Designing an antibody Fv against an archaeal PaaI family thioesterase

Target sequence: MIGSDLFREHLEIKVDEIRDGYAKMSLEITTKHTNAHGFTHGGVLFALADCAFAEAVNFGKRQAVAIQVSINYLRPTSEGDILTAEATTVSDGKSLTLCSVTIKKEDKDVALFSGLAYKIRPDKKI

Starting Fv, with heavy chain (HC) and light chain (LC) each numbered sequentially: VH: EVQLVESGGGLVQPGGSLRLSCAASGFTISTGPIHWVRQAPGKGLEWVASIRRRLDKSSYADSVKGRFTISADTSKNTAYLQMNSLRAEDTAVYYCARKDTDSDDPFHGRFLHYWGQGTLVTVSS VL: DIQMTQSPSSLSASVGDRVTITCRASQSIIGIRLAWYQQKPGKAPKLLIYSDSYLQSGVPSRFSGSRSGTDFTLTISSLQPEDFATYYCQQRYDSYSYTFGQGTKVELK

Predicted starting complex, target first:
């Protein structure tokens, strides 16, 4: 994957590793990541997981789009927490790729994300 | 049990150098930021530097930029503050401190829940 | 850049007195949260109150925190002998630069 992801950059998400079907990313929760009550915004956790998912499924020249996503928020976080997201491929077929993304702080699960991606084939033959 | 233990303080002449250590136990230093906060004799608290080892990011107060370097060795679970070009106004007790990152309290915030005992640095001719 | 101004800088009080210490932020910022620390001579600071009003574990209930706009208040409802100390408020502005108030010394009258 080349170039910058402006949304990822805006959120200050760090890319730790990208491989085919795998990505790891990190984020520190700061004030910009909180809602009006000071809680970590759930959308930030989704964005962290989705960024890892996107890099895992779009590795190299592959182009895929998310068609189904679910996320479960398991543990609260607060400002100053450093989170890691680790995306792994669960199933990879001709048209569909399923990845899971685990977000952790310390060694504890913060959120679990499951993403189904459809592989784009603008000129598919056979 | 979380503990932070500072060491390496002492007497040094102006222009000299000193390296402080913050040995951590009960947590892994890469899981959250480590901070140095200093207190000059009879004065208030002043934040000095922070390191976010997992993010490869460090930050410094303006008063120490270019002279101090914060680092961490995850294999020794220890943070360091390298202090160069020391000045009389750097004389202080130096504390390391951190947030409790093992809490499920969403209001826990970026506050300094754990502090070491401090180590005294005296910069004097 | 957010300044934290504590008042008073010192006070004298008797055991049993109600003590109020105020910390004022120089401007209002959404999501600002304040902590209060107690420090005794020769000791590291100890967190008392976090996020404006929540008591840290092991802190006596005579301590309370409150907020009104940019004014944050630490109250000791009935001062005890072990409460003679210096108190600091603390917040941060955006990233990891921490801003402490200048401190309030509470002394025995």
């Amino acid at each position: 994957m080349i170039g910058s992801d402006l949304f990822r950059e805006h959120l200050e998400i760090k890319v730790d590793e990208i491989r085919d079907g795998y990505a790891k990313m990190s984020l520190e929760i700061t004030t910009k990541h909180t809602n009006a009550h000071g809680f970590t915004h759930g959308g930030v956790l989704f964005a962290l997981a989705d960024c890892a998912f996107a890099e895992a499924v779009n590795f190299g020249k592959r182009q895929a789009v998310a068609i189904q996503v679910s996320i479960n928020y398991l543990r609260p976080t607060s400002e100053g927490d450093i989170l890691t997201a680790e995306a792994t491929t669960v199933s990879d077929g001709k048209s569909l790729t399923l990845c899971s993304v685990t977000i952790k702080k310390e060694d504890k699960d913060v959120a679990l994300f499951s993403g189904l991606a459809y592989k784009i084939r603008p000129d598919k033959k056979i | 049990e979380v503990q932070l233990v500072e060491s390496g303080g002492g007497l040094v002449q102006p222009g000299g150098s000193l390296r402080l250590s913050c040995a951590a136990s009960g947590f892994t230093i890469s899981t959250g930021p480590i901070h140095w906060v200093r207190q000059a004799p009879g004065k208030g608290l002043e934040w000095v530097a922070s390191i976010r080892r997992r993010l490869d990011k460090s930050s410094y107060a303006d008063s120490v930029k270019g002279r101090f370097t914060i680092s961490a060795d995850t294999s020794k679970n220890t943070a360091y503050l390298q202090m160069n070009s020391l000045r009389a106004e750097d004389t202080a007790v130096y504390y390391c401190a951190r947030k409790d990152t093992d809490s499920d309290d969403p209001f826990h915030g970026r506050f300094l829940h754990y502090w070491g005992q401090g180590t005294l640095v005296t910069v004097s001719s | 850049d957010i300044q934290m101004t504590q008042s008073p800088s010192s006070l004298s009080a008797s055991v049993g007195d109600r003590v109020t210490i105020t910390c004022r932020a120089s401007q209002s910022i959404i999501g600002i949260r304040l902590a209060w620390y107690q420090q005794k001579p020769g000791k590291a600071p100890k967190l008392l109150i976090y996020s404006d009003s929540y008591l840290q574990s092991g802190v006596p209930s005579r301590f309370s925190g409150s907020r009104s706009g940019t004014d944050f208040t630490l109250t000791i409802s009935s001062l005890q002998p072990e409460d003679f100390a210096t108190y600091y408020c603390q917040q941060r502005y955006d990233s990891y630069s921490y801003t402490f108030g200048q401190g309030t010394k509470v002394e025995l009258k």

Every structure and binding effect described here is predicted by computation, not measured.

Design 1. The swaps HC L55W and D56Q, in CDR-H2, are expected to reduce affinity greatly. In the parent sequence, HC Leu55 rests against target Lys14, Ser26, Glu28 and Ile82, while HC Asp56 forms a salt bridge with Lys14. The variant cannot be placed reliably on the target. Tryptophan may be too bulky and glutamine lacks the charge, but their effects cannot be separated. Neither is kept.

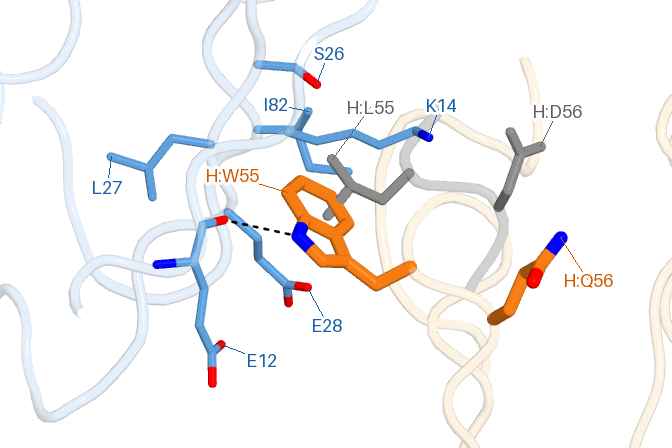
HC L55W and D56Q near target Lys14, Ser26, Glu28 and Ile82, with old side chains gray, new ones orange and target residues blue. These views use one predicted model apiece and draw its polar contacts as dashes; a bond that most other predictions lack is treated as absent in the text.

Design 2. With HC F107R and G109N in CDR-H3, a large drop in affinity is expected. HC Phe107 normally lies against target Phe39, and the HC Gly109 backbone hydrogen-bonds to target Ser78. No dependable binding mode emerges. Arginine removes an aromatic pairing, and asparagine may restrict a backbone that needs glycine's freedom. The parent sequence stands.

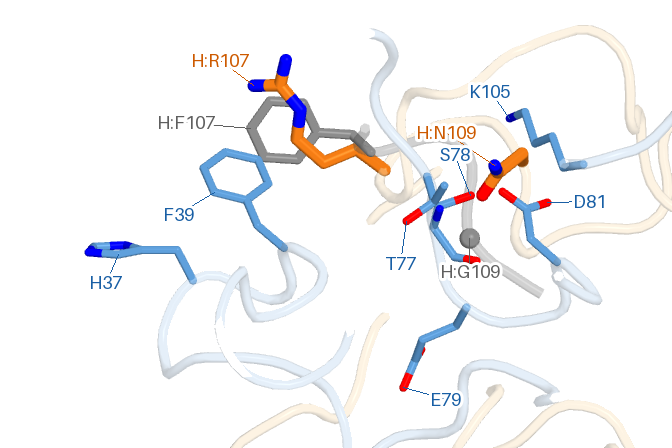
HC F107R and G109N, overlaid on the parent pose, near target Phe39 and Ser78.

Design 3. Combining HC T101K and F107M in CDR-H3 is expected to reduce affinity sharply. The swaps replace HC Thr101, which hydrogen-bonds to target Glu106, and the ring that meets target Phe39. Lysine might seem to suit a glutamate, but it is much longer than threonine and could also encounter target Lys105. The variant's placement is too uncertain to check this, and both swaps are dropped.

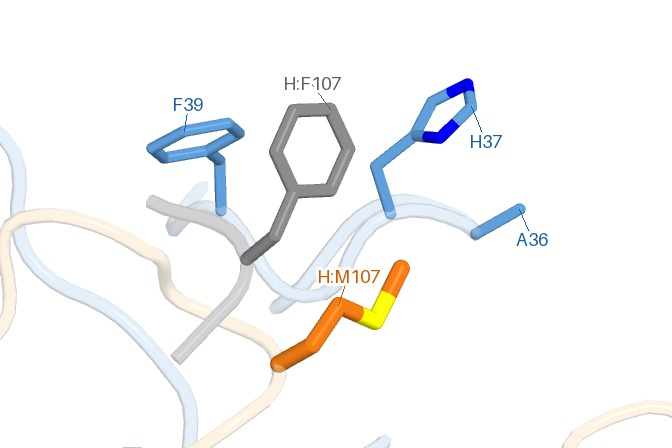
HC F107M beside target Ala36, His37 and Phe39.

Design 4. HC K99Y, alone in CDR-H3, is expected to lower affinity severely. HC Lys99 forms a salt bridge with target Asp81, hydrogen-bonds to Ser78 and the Glu79 backbone, and lies along Gly80. With tyrosine, no convincing complex is found. A rigid, neutral ring probably cannot replace a compact charged tip that serves several partners at once. Lysine stays.

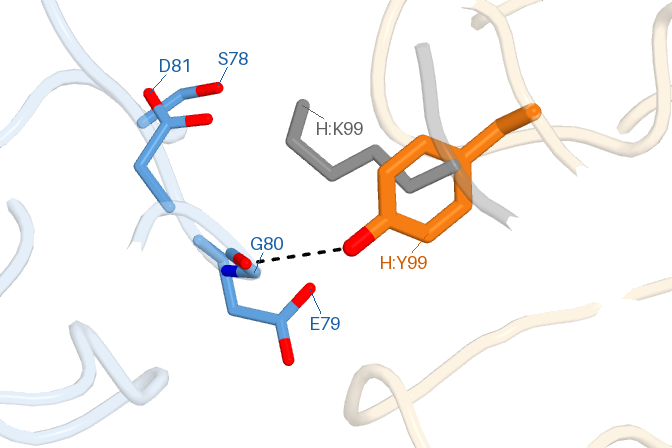
HC K99Y beside target Ser78, Glu79, Gly80 and Asp81.

Design 5. The CDR-H1 swap HC G32V is expected to enhance affinity. Glycine only grazes target Ile82, and valine brushes both Ile82 and Glu106. Elsewhere, HC Thr101 gains a backbone hydrogen bond to target Lys105. However, HC Thr31 loses its hydrogen bond to target Glu106, while HC Asp102 loses its salt bridge to target Lys108 and approaches the like-charged Glu106. These mixed contacts do not explain the gain, though valine may steady the loop. G32V joins the parent sequence.

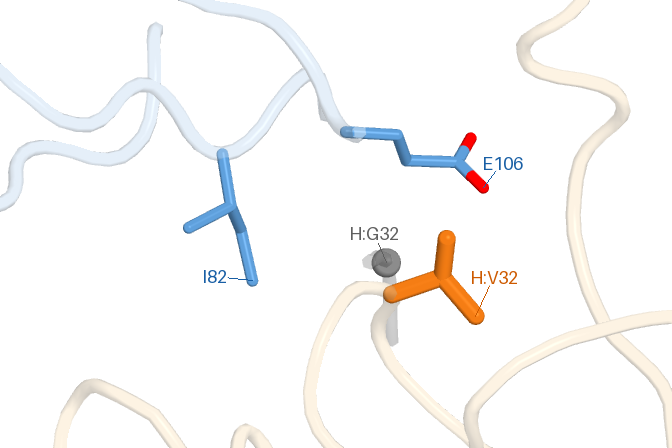
HC G32V near target Ile82 and Glu106.

Design 6. Affinity is expected to rise with HC P33I in CDR-H1 plus HC F107R in CDR-H3. HC Pro33 contacts target Ile82, whereas isoleucine also reaches Glu28 and Gly80, plausibly covering the surface better. HC Arg107 retains the contact with target Phe39 but gives up one that phenylalanine makes with His37. Target Glu106 gains a salt bridge from HC Arg98 and close contact with HC Thr31 and Val32. Both swaps carry forward, with neither individually credited. Arginine is evidently tolerated at HC 107 here, which casts suspicion on G109N in design 2.

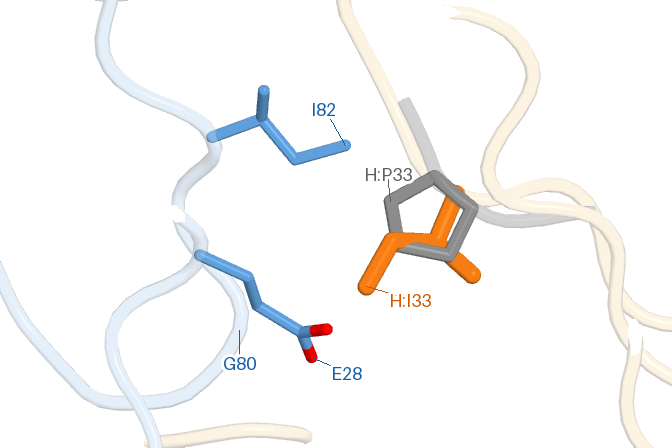
HC P33I beside target Glu28, Gly80 and Ile82.

Design 7. For HC K99L and P106S, both in CDR-H3, the expectation is a steep reduction in affinity. Leucine cannot reproduce the polar bonds from HC Lys99 to target Ser78, Glu79 and Asp81. Serine removes the ring of HC Pro106, which nestles against target Phe39 and Pro76. The model yields no trustworthy complex, and design 4 suggests that losing lysine could suffice. The parent sequence is unchanged.

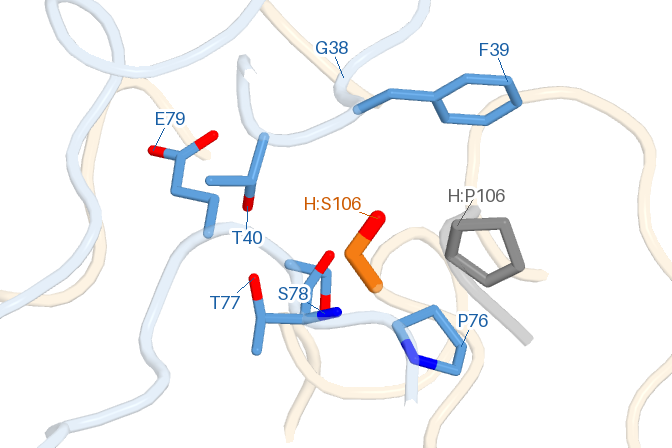
HC P106S, overlaid on the parent pose, near target Phe39 and Pro76.

Design 8. Together, HC V32F in CDR-H1 and HC H108T in CDR-H3 are expected to reduce affinity substantially. HC Val32 sits against target Glu106, and HC His108 only skims target Ser78. The variant's position is unresolved. Phenylalanine may overfill a space that suits valine, or histidine may support its own loop. Neither swap is retained.

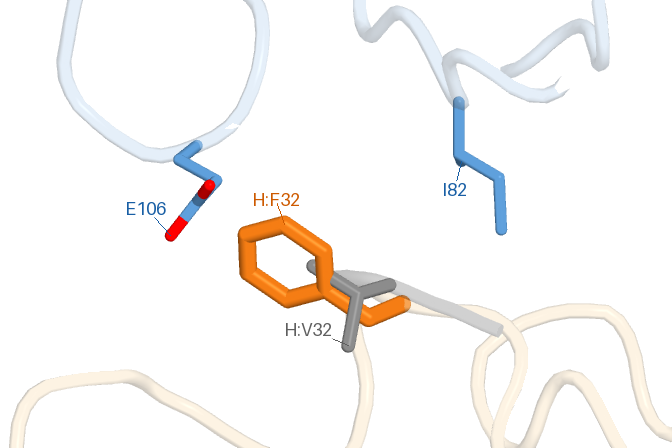
HC V32F, overlaid on the parent pose, near target Ile82 and Glu106.

Design 9. The pair HC R54Q in CDR-H2 and LC R92N in CDR-L3 is expected to enhance affinity. HC Arg54 contacts target Ser26, Ile82 and Thr84, but brings its positive charge close to Lys24. Glutamine removes that repulsion, stays against Ile82 and Thr84, and hydrogen-bonds to Asp16 and Ser26. HC Asp56 also settles against target Lys14. Meanwhile, LC Arg92 loses its contact with target Thr31 and its salt bridge to Glu79, as asparagine finds no lasting partner. Glutamine is the likelier source of the gain, though it is not isolated. Both swaps enter the parent sequence.

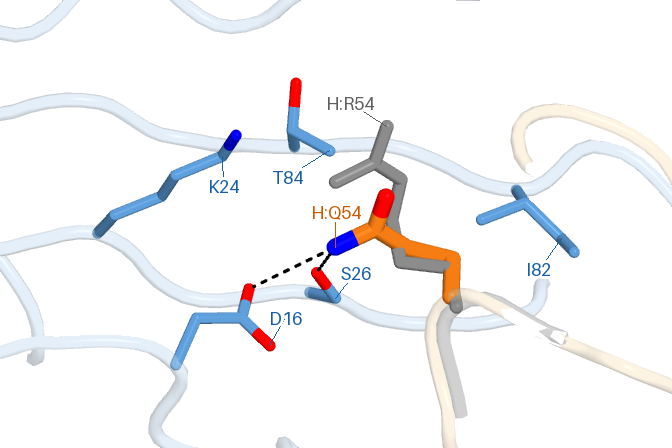
HC R54Q among target Asp16, Lys24, Ser26, Ile82 and Thr84.

Design 10. A major loss of affinity is expected from HC P106D and G109N in CDR-H3. Aspartate puts a charge where HC Pro106 meets the nonpolar target Phe39 and Pro76. HC Gly109 now makes only glancing contact with target Ser78 and Glu79, so any role it has may be conformational. No reliable arrangement is found, and either swap could be responsible. Both are discarded.

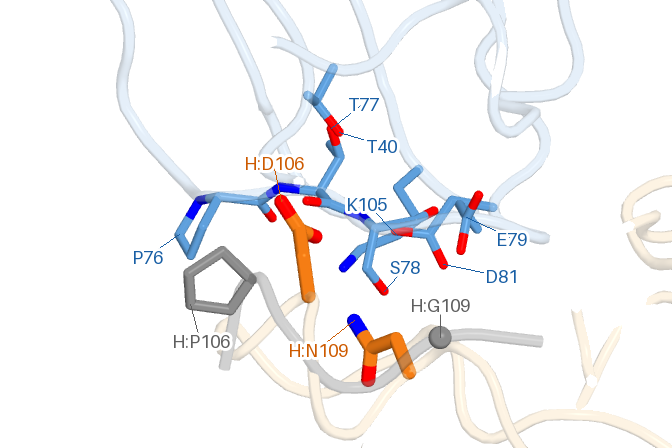
HC P106D and G109N, overlaid on the parent pose, near target Pro76, Ser78 and Glu79.

Design 11. HC L55I in CDR-H2, with LC G31A in CDR-L1, is expected to reduce affinity markedly. HC Leu55 spans target Lys14, Ser26 and Glu28, but isoleucine keeps only Glu28. LC position 31 has no persistent target contact either way. The Fv shifts, gaining salt bridges from HC Lys57 to target Glu28 and HC Lys99 to target Glu79. However, HC Thr31 and Val32 lose target Glu106, and HC Ile33 loses target Glu28. Isoleucine's branching nearer the backbone may fit poorly, although alanine could also disturb its loop. The parent sequence remains.

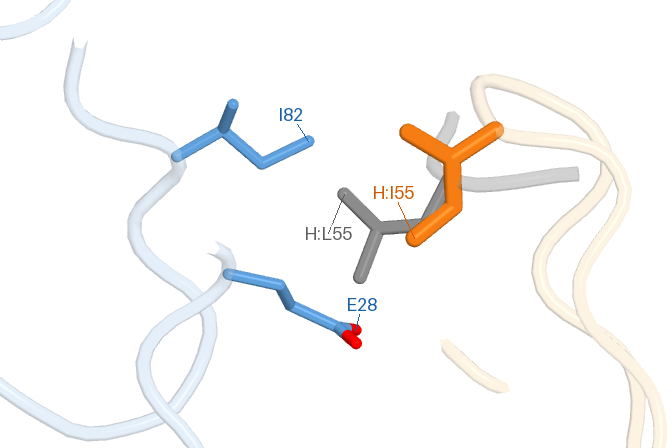
HC L55I near target Glu28 and Ile82, with the parent overlaid on the new pose.

Design 12. On its own, HC Q54D in CDR-H2 is expected to cut affinity drastically. HC Gln54 hydrogen-bonds to target Asp16 and Ser26, and the aspartate variant has no credible placement. Aspartate is shorter, cannot normally donate side-chain hydrogen bonds, and probably repels Asp16. With target Lys24 also nearby, this spot appears to favor a neutral amide over either charge. Glutamine stays.

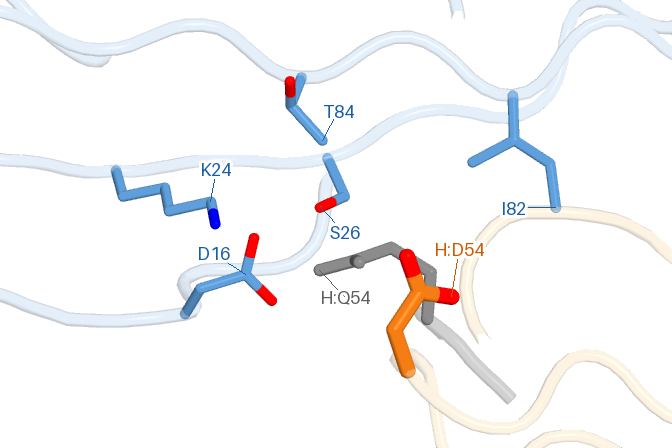
HC Q54D, overlaid on the parent pose, near target Asp16, Lys24 and Ser26.

Design 13. The CDR-H3 swaps HC K99R and T101E are expected to leave affinity much lower. HC Arg99 hydrogen-bonds to the target backbone at Glu79 and Gly80, but lacks lysine's bonds to Ser78 and Asp81. HC Glu101 keeps the backbone bond to target Lys105, loses threonine's hydrogen bond to Glu106, and approaches the like-charged Asp81. The Fv shifts and sheds the same CDR-H1 contacts as in design 11, which new contacts from CDR-H2 apparently cannot offset. Both swaps are rejected.

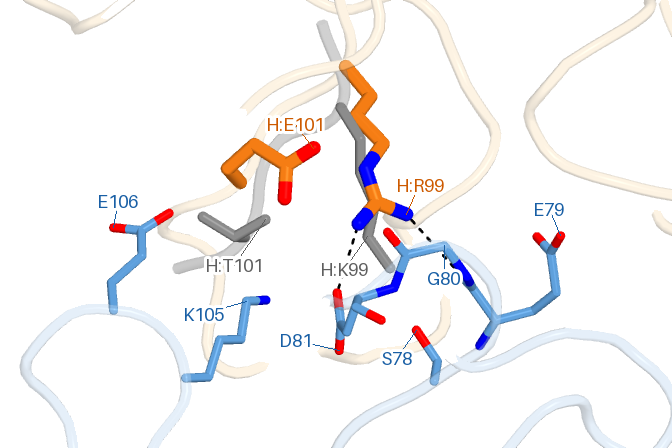
HC K99R and T101E near target Glu79, Gly80, Asp81, Lys105 and Glu106.

Design 14. With HC L55P in CDR-H2 and LC Y96F in CDR-L3, affinity is expected to fall heavily. Proline shortens the side chain that spans target Lys14, Ser26 and Glu28, and may bend the loop. Phenylalanine lacks the hydroxyl through which LC Tyr96 can bond to target Glu12. No secure pose remains to distinguish these causes, and neither swap is kept.

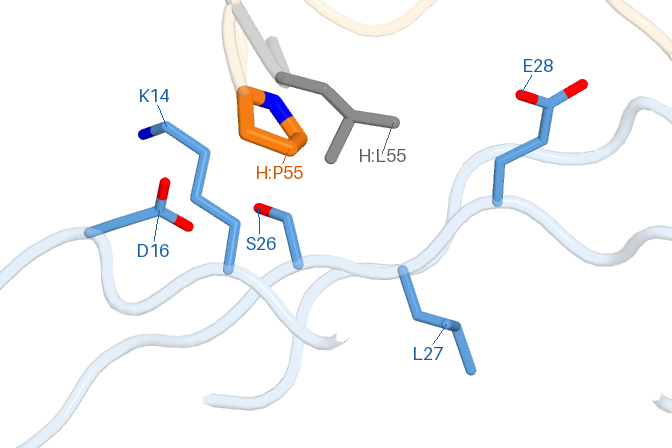
HC L55P, overlaid on the parent pose, near target Lys14, Ser26 and Glu28.

Design 9 is the best overall, carrying HC G32V, P33I, R54Q and F107R and LC R92N. Its interface is modelled with confidence, and its expected affinity is far above that of the starting Fv.

Final sequence: VH: EVQLVESGGGLVQPGGSLRLSCAASGFTISTVIIHWVRQAPGKGLEWVASIRRQLDKSSYADSVKGRFTISADTSKNTAYLQMNSLRAEDTAVYYCARKDTDSDDPRHGRFLHYWGQGTLVTVSS VL: DIQMTQSPSSLSASVGDRVTITCRASQSIIGIRLAWYQQKPGKAPKLLIYSDSYLQSGVPSRFSGSRSGTDFTLTISSLQPEDFATYYCQQNYDSYSYTFGQGTKVELK

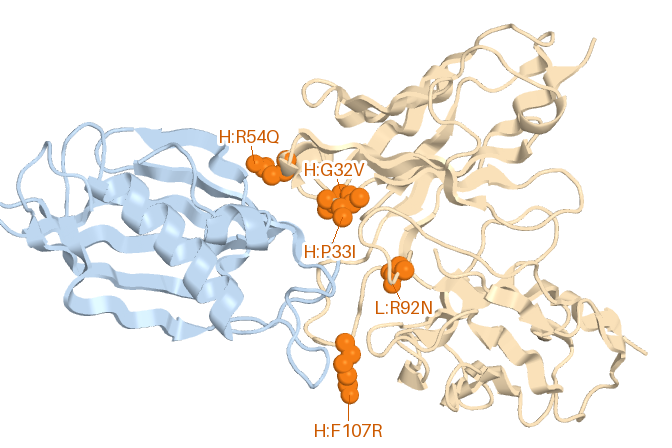
The final complex, with the target pale blue, the Fv pale orange and side chains that differ from the start shown as orange spheres.

For this target, the predictions favor an interface carried mainly by HC. The clearest preferences, each tested by a single swap, are lysine at HC 99 for target Ser78 to Asp81, neutral glutamine at HC 54 for target Asp16 and Ser26, and valine at HC 32 beside target Glu106.

Paired swaps give weaker support to aliphatic side chains at HC Ile33, by target Ile82, and HC Leu55, by target Glu28. They also favor keeping HC Pro106 against target Phe39 and Pro76, polar HC Thr101 by target Glu106, and flexible HC Gly109. The best model retains salt bridges from HC Arg52, Asp56, Arg98 and Asp104 to target Glu28, Lys14, Glu106 and Arg75, respectively, and a hydrogen bond from LC Tyr96 to target Glu12.

The predictions disfavor charge at HC 54 and 101, large rings at HC 32, 55 and 99, and shifts that pull CDR-H1 off the target. Even conservative swaps at HC 55 and 99 appear only in designs expected to bind much more weakly.